The binding site on the transcriptional repressor MprA, from Alcaligenaceae, posed a problem of mixed chemistry. Aromatic and aliphatic side chains lay among exposed backbone groups, arginines and acids, so a partner had to cover nonpolar surface without stranding the polar groups beside it. All structures and binding effects described here were computed, and none was measured in an experiment.

Target sequence: MARPAPENLKELFSYRLNRLAFVSSRIAARVNETQYELGSRDWRIIGLLGAFAPLSLNALAHEANIDKSQASRSVGELIERGYVKRGADESDGRGVRLDLTPQGRALYRKVFPKAVERNDRMLSILTEEERDVLERALDKLTDHTIALLDELKPRTPKEKKSARGR

Starting design, an 86-residue minibinder: VSSRRAERAERLFQGNRAVARSVLAKIDRLRENLEAAGASESQREFLEFMERAAREAVENGRPGRETDEDERELLRLMRPFVRALF

Co-folded model of the target and the binder:
């Protein structure tokens, strides 16, 4: 059966997705700010480094869904707070890699289990099948929407050089 | 180990020692995150596969560098291991 067309803004998929993301982020922000003095962006960076360090700044910006200048500022603040460190400069073309300090790692280990618990509680009203379908659908939509966005952007010389360097 | 994800991982490592070393640099932390989140046996098996494939690629691969695109694809493969980051 075909789905009815949206009749107003609130029925658009993108609006509904944004509302869920907003409410979910408010829950995490209340816990992280009150218990750990972490903003939403700071937690994303610490979380990505906790899971995937060492990482480039470009990878952090991409995965945190923020631009490179925002990522750079947040990383700088987290370095000053003693949570993030720069790795050794590599002359093999990889550039500077970022990692957590021991203090940042300890913070990650305190916060991450709480994030897992919140995630499990949010998903608890879904069946296993619904969770599986949702995860696959979100991955497909994310990849598709990224491709659509890339079609709108003109390529820069740095991006062209990287692509041509294959 | 899932054949689809294993195939993507093998394509990512093939011929590139730098990508394989990047995986090995991350492996202990990914394992720690899995255990903290309550890892399934399937997830543990895939992580062990990744480690073995990366060690083989370090020994048998070609010199190269890890591009931004390689790093993004690696993170895409690893995303299911960290389901509660946000």

The binder met the target mainly through helix 2, helix 4 and its C-terminal tail. Each variant was built on the baseline, meaning the best design up to that point, and compared with it.

## Variant 1: R29K+F86M

Binder Arg29, in helix 2, hydrogen-bonded to the backbone of target Ala53 and formed a salt bridge with Asp99, while lying against the like-charged Arg105. Phe86, ending the binder's tail, packed against target Arg44 and Leu48. Together the changes were predicted to leave binding about the same, and the baseline stayed. Lys29 reproduced the arginine's contacts, whereas Met86 found no steady partner, suggesting that the last residue contributed little.

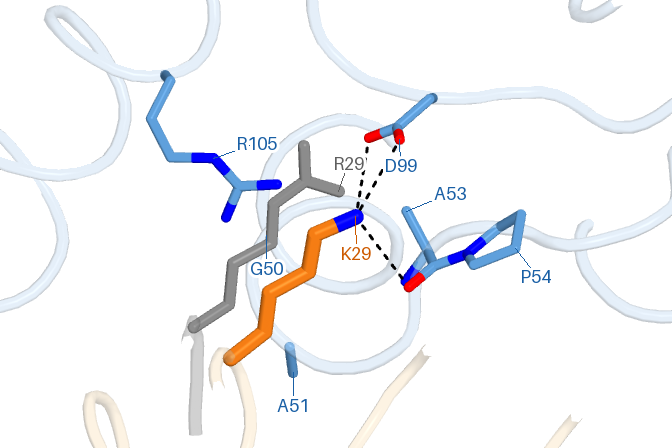
R29K near target Ala53, Asp99 and Arg105, with the old side chain gray, the new one orange and target residues blue. Only one of the repeated predictions is pictured each time, with dashes for its possible hydrogen bonds; only those that persist from model to model count as bonds in the text.

## Variant 2: A25G+R29F

Binder Ala25 rested on target Pro54, one helical turn from Arg29 and its bonds to the target's Ala53 and Asp99. This pair was predicted to diminish binding sharply and was dropped. The model could not place the binder reliably. Glycine may have loosened the helix, or phenylalanine may have suited the polar surroundings poorly, but the effects could not be separated.

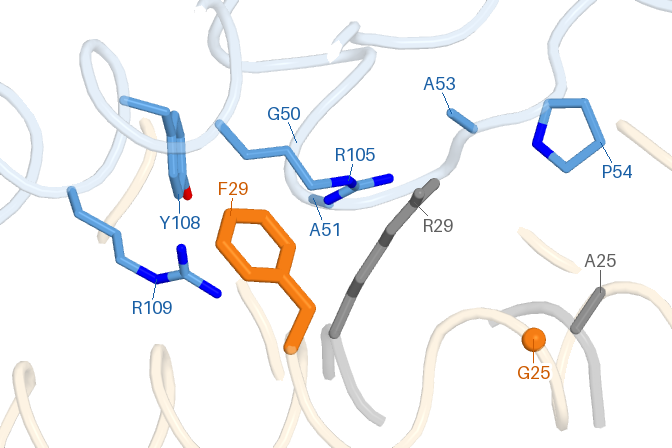
R29F and A25G, with target Ala53, Pro54 and Arg105.

## Variant 3: R72K+M78F

In binder helix 4, Arg72 lay against target His62 and Met78 against target Phe52. Predicted binding hardly moved, so neither change was kept. Lys72 only grazed His62, Phe78 maintained the Phe52 contact, and binder Arg29 lost its hydrogen bond to Ala53. Position 78 apparently had room for either hydrophobic side chain.

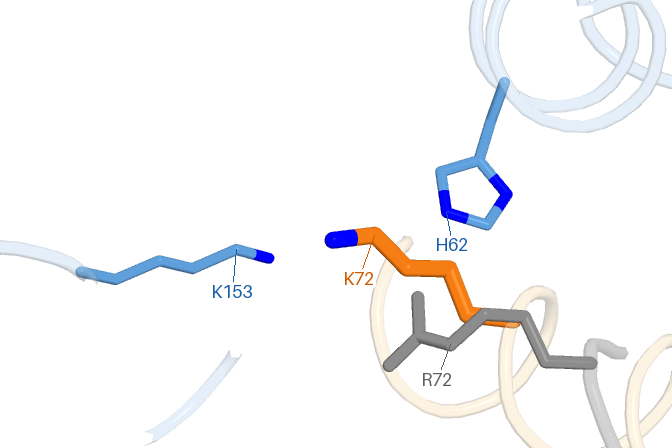
R72K, with target His62 and Lys153.

## Variant 4: L75M

Binder Leu75, in helix 4, packed against target Phe52, Leu55 and Glu63. Methionine made no clear difference to predicted binding, and leucine remained. Met75 reached Phe52 and Glu63 but not Leu55, which suggested that this patch did not demand an exact shape.

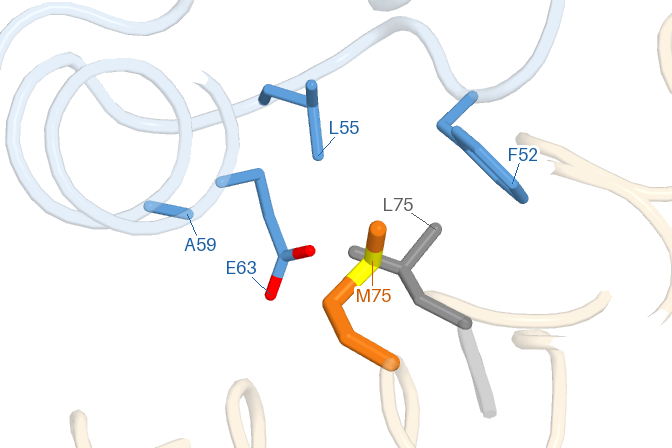
L75M among target Phe52, Leu55 and Glu63.

## Variant 5: E71S+R76K

Binder Glu71, in helix 4, hydrogen-bonded to both the backbone and side chain of target Ser56, packed against Ala59 and paired with Arg97. Binder Arg76 formed a salt bridge with target Asp143. The combination was predicted to diminish binding and was set aside. No dependable binding geometry emerged. Since lysine preserved the charge at 76, the likelier cause was serine, which lacked glutamate's reach and charge.

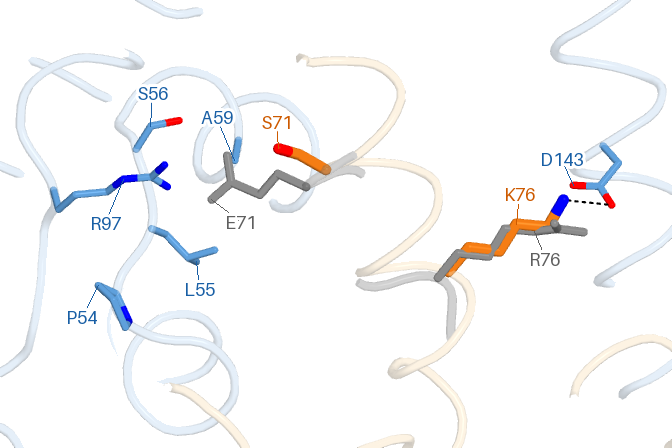
E71S and R76K, with target Ser56, Ala59, Arg97 and Asp143.

## Variant 6: L75V+R76Y

These changes replaced binder Leu75, on the target's Phe52, Leu55 and Glu63, and Arg76, the partner of target Asp143. Binding was predicted to hold roughly steady, leaving the baseline in place. Val75 retained Phe52 and Glu63, while Tyr76 only brushed Asp143. Elsewhere, binder Glu71 and Ala84 gained packing on target Leu55 and Phe112, respectively, and binder Asn33 lost a hydrogen bond to the Gly50 backbone. Small gains and losses may have cancelled.

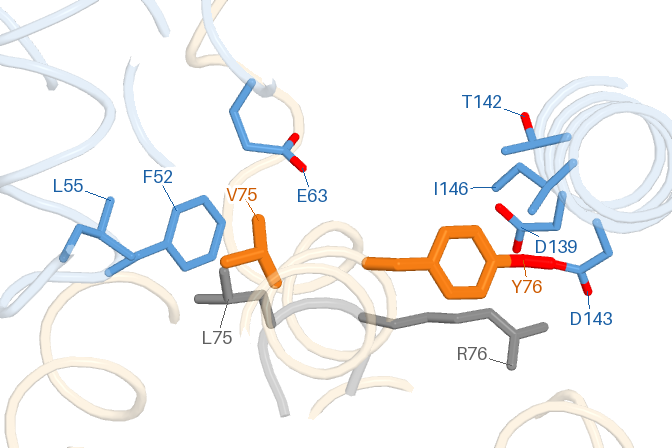
L75V and R76Y, with target Phe52, Leu55, Glu63 and Asp143.

## Variant 7: K26W+R65N

Binder Lys26, in helix 2, packed against target Phe52 and hydrogen-bonded to the backbones of Phe52 and Pro54. Arg65, in a binder loop, made only glancing contact with target Asp92 and Gly93. A large drop in binding was predicted, and the pair was discarded. The binder's position became uncertain. Lys26 had more to lose, and a bulky indole could hardly mimic its slender, amine-tipped chain, although neither change was tested alone.

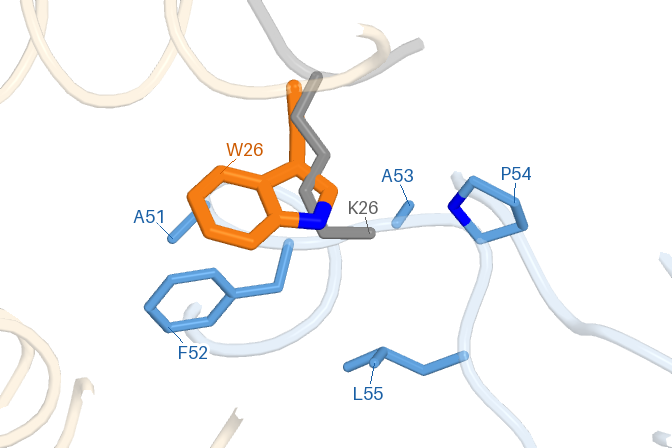
K26W beside target Phe52, Ala53 and Pro54.

## Variant 8: R76Q

This change removed only the salt bridge between binder Arg76 and target Asp143. It was predicted to have little effect on binding and was not adopted. Gln76 made no lasting target contact, so the ion pair appeared dispensable, as solvent-exposed ones often are. That also pointed toward E71S as the liability in variant 5.

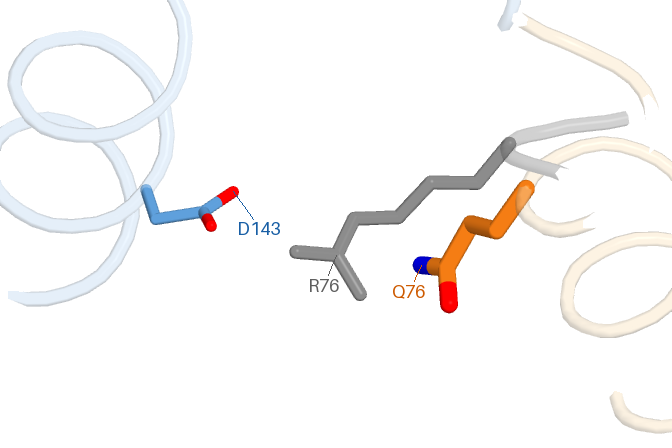
R76Q near target Asp143.

## Variant 9: R72Y

Binder Arg72 had packed against target His62 alone. Tyrosine was predicted to boost binding, and this variant became the baseline. Tyr72 covered both Ala59 and His62 on the target, probably because a flat, rigid ring fitted that helix surface better than a flexible cation. Farther away, binder Ala37 gained contact with target Val116, and Asn33 lost its hydrogen bond to target Gly50.

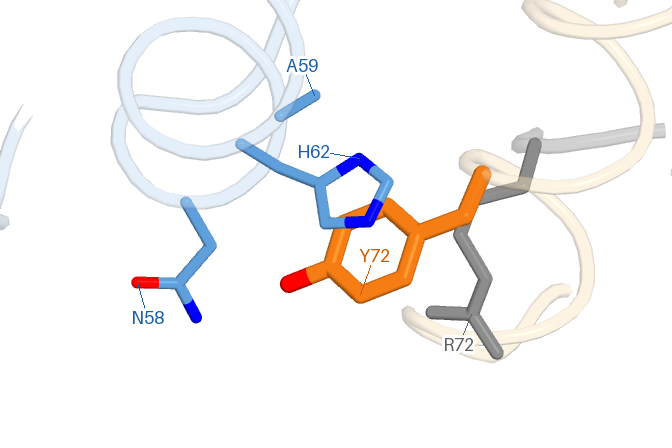
R72Y beside target Asn58, Ala59 and His62.

## Variant 10: Y72D

The binder's newly installed Tyr72 lay across target Ala59 and His62. Exchanging it for aspartate was predicted to diminish binding, so tyrosine stayed. Asp72 scarcely reached either residue, and a new salt bridge from binder Asp68 to target Arg94 did not compensate. The result supported the idea that this position depended on surface coverage.

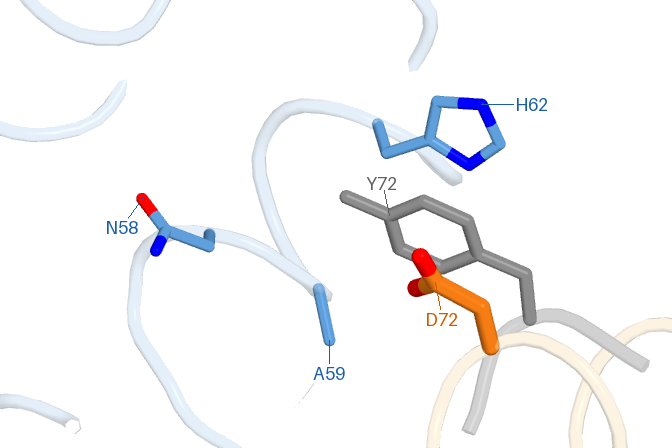
Y72D beside target Asn58, Ala59 and His62.

## Variant 11: E71R

This change reversed the charge of binder Glu71, which engaged the target's Ser56, Ala59 and Arg97. Predicted binding fell steeply, and the baseline stood. The model found no trustworthy arrangement of the complex. Arginine could not accept the hydrogen bonds from Ser56 and would have brought positive charge near target Arg94 and Arg97, a plausible double penalty.

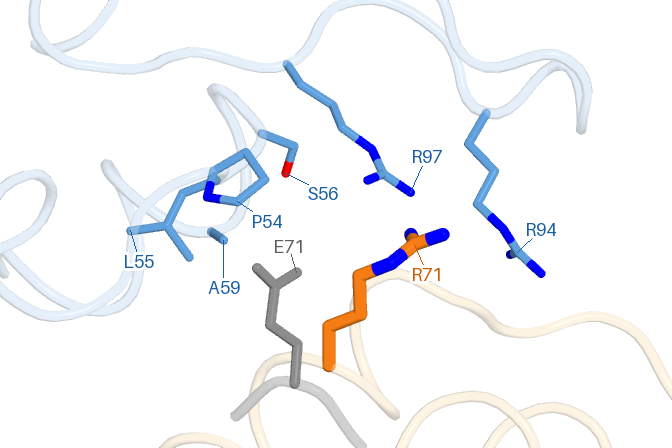
E71R, with target Ser56, Ala59, Arg94 and Arg97.

## Variant 12: R29A+A84H

Binder Arg29 contacted target Ala53, Asp99 and Arg105, while Ala84 in the tail sat against target Val116 and Asn119. The two changes were predicted to diminish binding and were not retained. Ala29 lost the polar contacts and only skimmed target Gly50 and Ala51. His84 hydrogen-bonded to Asn119 but left Val116, as did binder Ala37. Either the missing bonds at 29 or the lost Val116 packing could have been responsible.

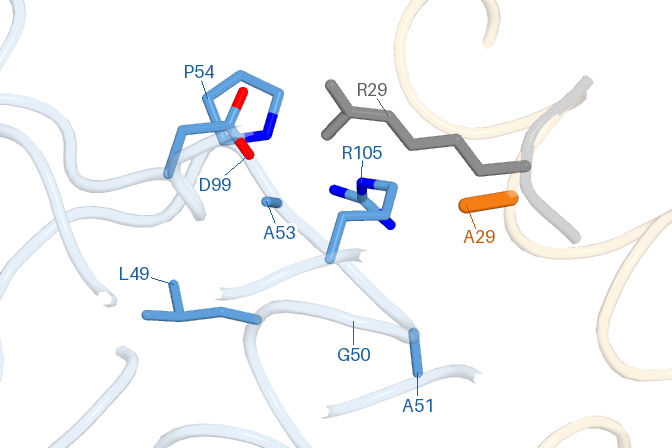
R29A, with target Gly50, Ala51, Ala53, Asp99 and Arg105.

## Variant 13: R79H

Binder Arg79, in helix 4, formed a salt bridge with target Glu63. With histidine there, the model predicted diminished binding, and arginine was kept. Shorter and mostly neutral, His79 hardly met Glu63, the probable source of the loss. Other contacts shifted too: binder Ala25 and Asn33 regained target Pro54 and Gly50, while binder Ala37 and Leu85 lost Val116 and Gly47.

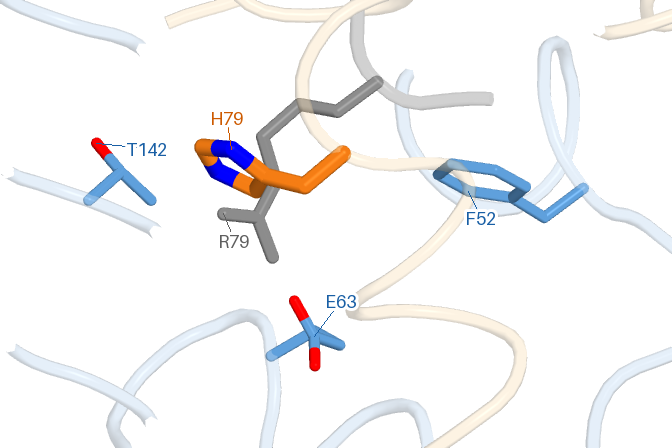
R79H, with target Phe52, Glu63 and Thr142.

## Variant 14: E66Y+R83K

Binder Glu66, in the loop before helix 4, paired with target Arg94, and Arg83 in the tail paired with target Glu135 and Asp139. Predicted binding was essentially unchanged, so the baseline remained. Tyr66 packed against Arg94 and Arg97 and hydrogen-bonded to Arg94 through its backbone, while Lys83 kept only Glu135. Binder Asp68 and Glu71 took up salt bridges with Arg94, perhaps covering for the missing acid.

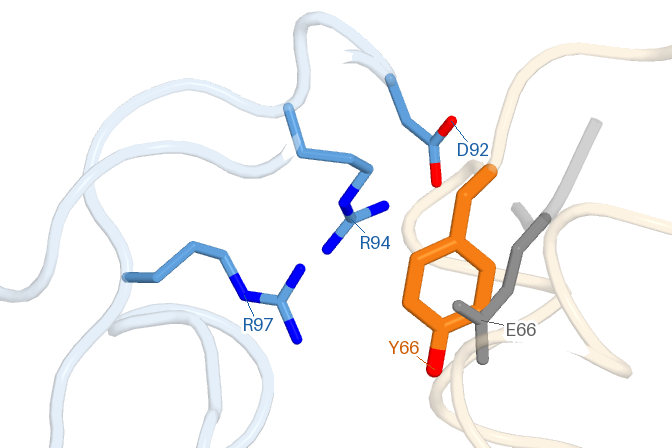
E66Y, with target Asp92, Arg94 and Arg97.

## Variant 15: R29N+A36I

Binder Arg29 bonded to target Ala53 and Asp99 but sat close to the positive Arg105. Ala36, farther along helix 2, had no steady target contact in this baseline. The pair was predicted to boost binding and was carried forward as the baseline. Asn29 gave up Asp99, kept the Ala53 backbone bond and hydrogen-bonded to Arg105, while Ile36 packed against target Phe112 and Pro113. Relief of charge repulsion and added hydrophobic burial were both plausible, and neither was isolated.

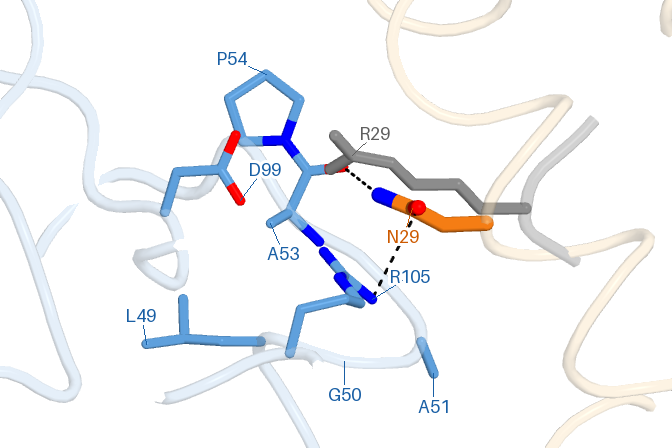
R29N, with target Ala53, Asp99 and Arg105.

## Variant 16: L30V+N33A

In binder helix 2, Leu30 packed against target Phe52, while Asn33 lay on target Ala51 and Phe112 and hydrogen-bonded to Tyr108. Shrinking both was predicted to boost binding, giving a new baseline. Val30 kept Phe52 and gained a backbone-to-backbone hydrogen bond with Ala51. Ala33 kept its packing without the Tyr108 bond. The smaller pair may have let the helix settle closer, although their individual shares were unknown.

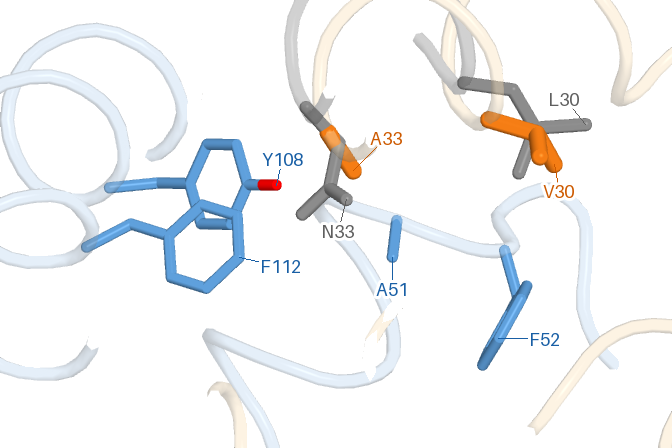
N33A and L30V, with target Ala51, Phe52, Tyr108 and Phe112.

## Variant 17: E71D+R79E

Binder Glu71 hydrogen-bonded to target Ser56, packed against Ala59 and by now paired with Arg94. Binder Arg79 paired with target Glu63. These changes were predicted to diminish binding and were left out. Asp71 kept Ala59 and paired with Arg97 but lost both Ser56 bonds, probably for want of length. Glu79 lost the salt bridge and only grazed target Thr142, and the binder's tail shed some packing. Either change could have caused the decline.

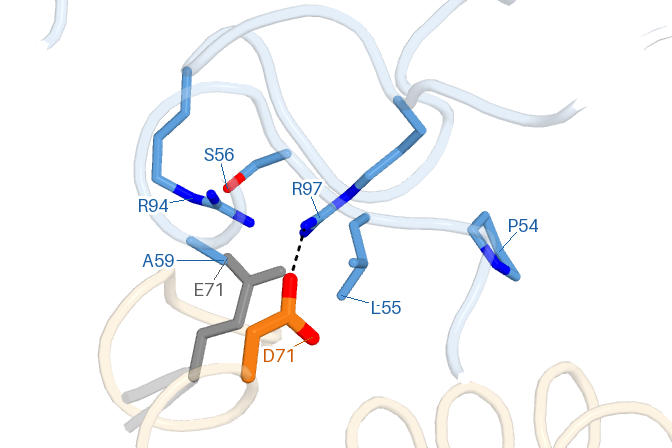
E71D, with target Ser56, Ala59, Arg94 and Arg97.

## What the predictions favored

The best design was variant 16, carrying R29N+L30V+N33A+A36I+R72Y. It was predicted to bind far better than the starting design, with a confidently modelled interface.

Final sequence: VSSRRAERAERLFQGNRAVARSVLAKIDNVREALEIAGASESQREFLEFMERAAREAVENGRPGRETDEDEYELLRLMRPFVRALF

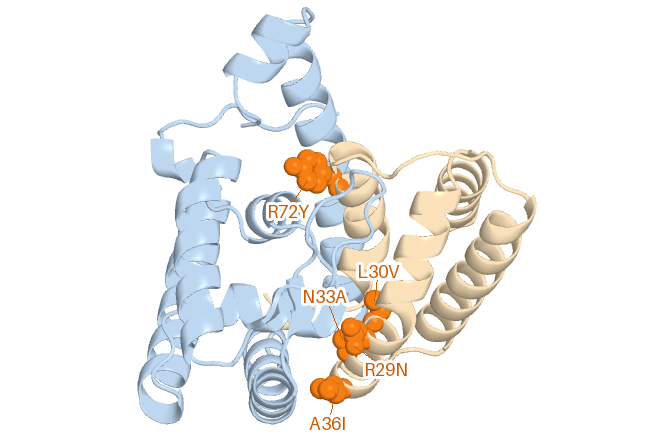
The whole final complex, with the target pale blue, the binder pale orange and side chains that differ from the start as orange spheres.

The predictions favored a nonpolar core around target Phe52, supplied by binder positions 30, 75, 78 and 82, with some freedom of shape at 75 and 78. Along helix 2 they favored small residues at 30 and 33 and a larger hydrophobe at 36, against target Phe112 and Pro113, though this evidence came from paired changes. Position 72 did best with an aromatic ring over target Ala59 and His62.

The favored polar contacts came from binder Glu71 to target Ser56 and a neighboring arginine, Arg79 to target Glu63, Lys26 to the target backbone, and a hydrogen-bond donor at 29, such as asparagine, to target Ala53. Binder position 76 was permissive, and 66, 83 and 86 tolerated the changes tried.

The models argued against arginine at 71, aspartate at 72 and histidine at 79. Paired changes also cautioned against shortening Glu71, placing an acid at 79, putting tryptophan at 26, or removing the hydrogen-bonding side chain at 29.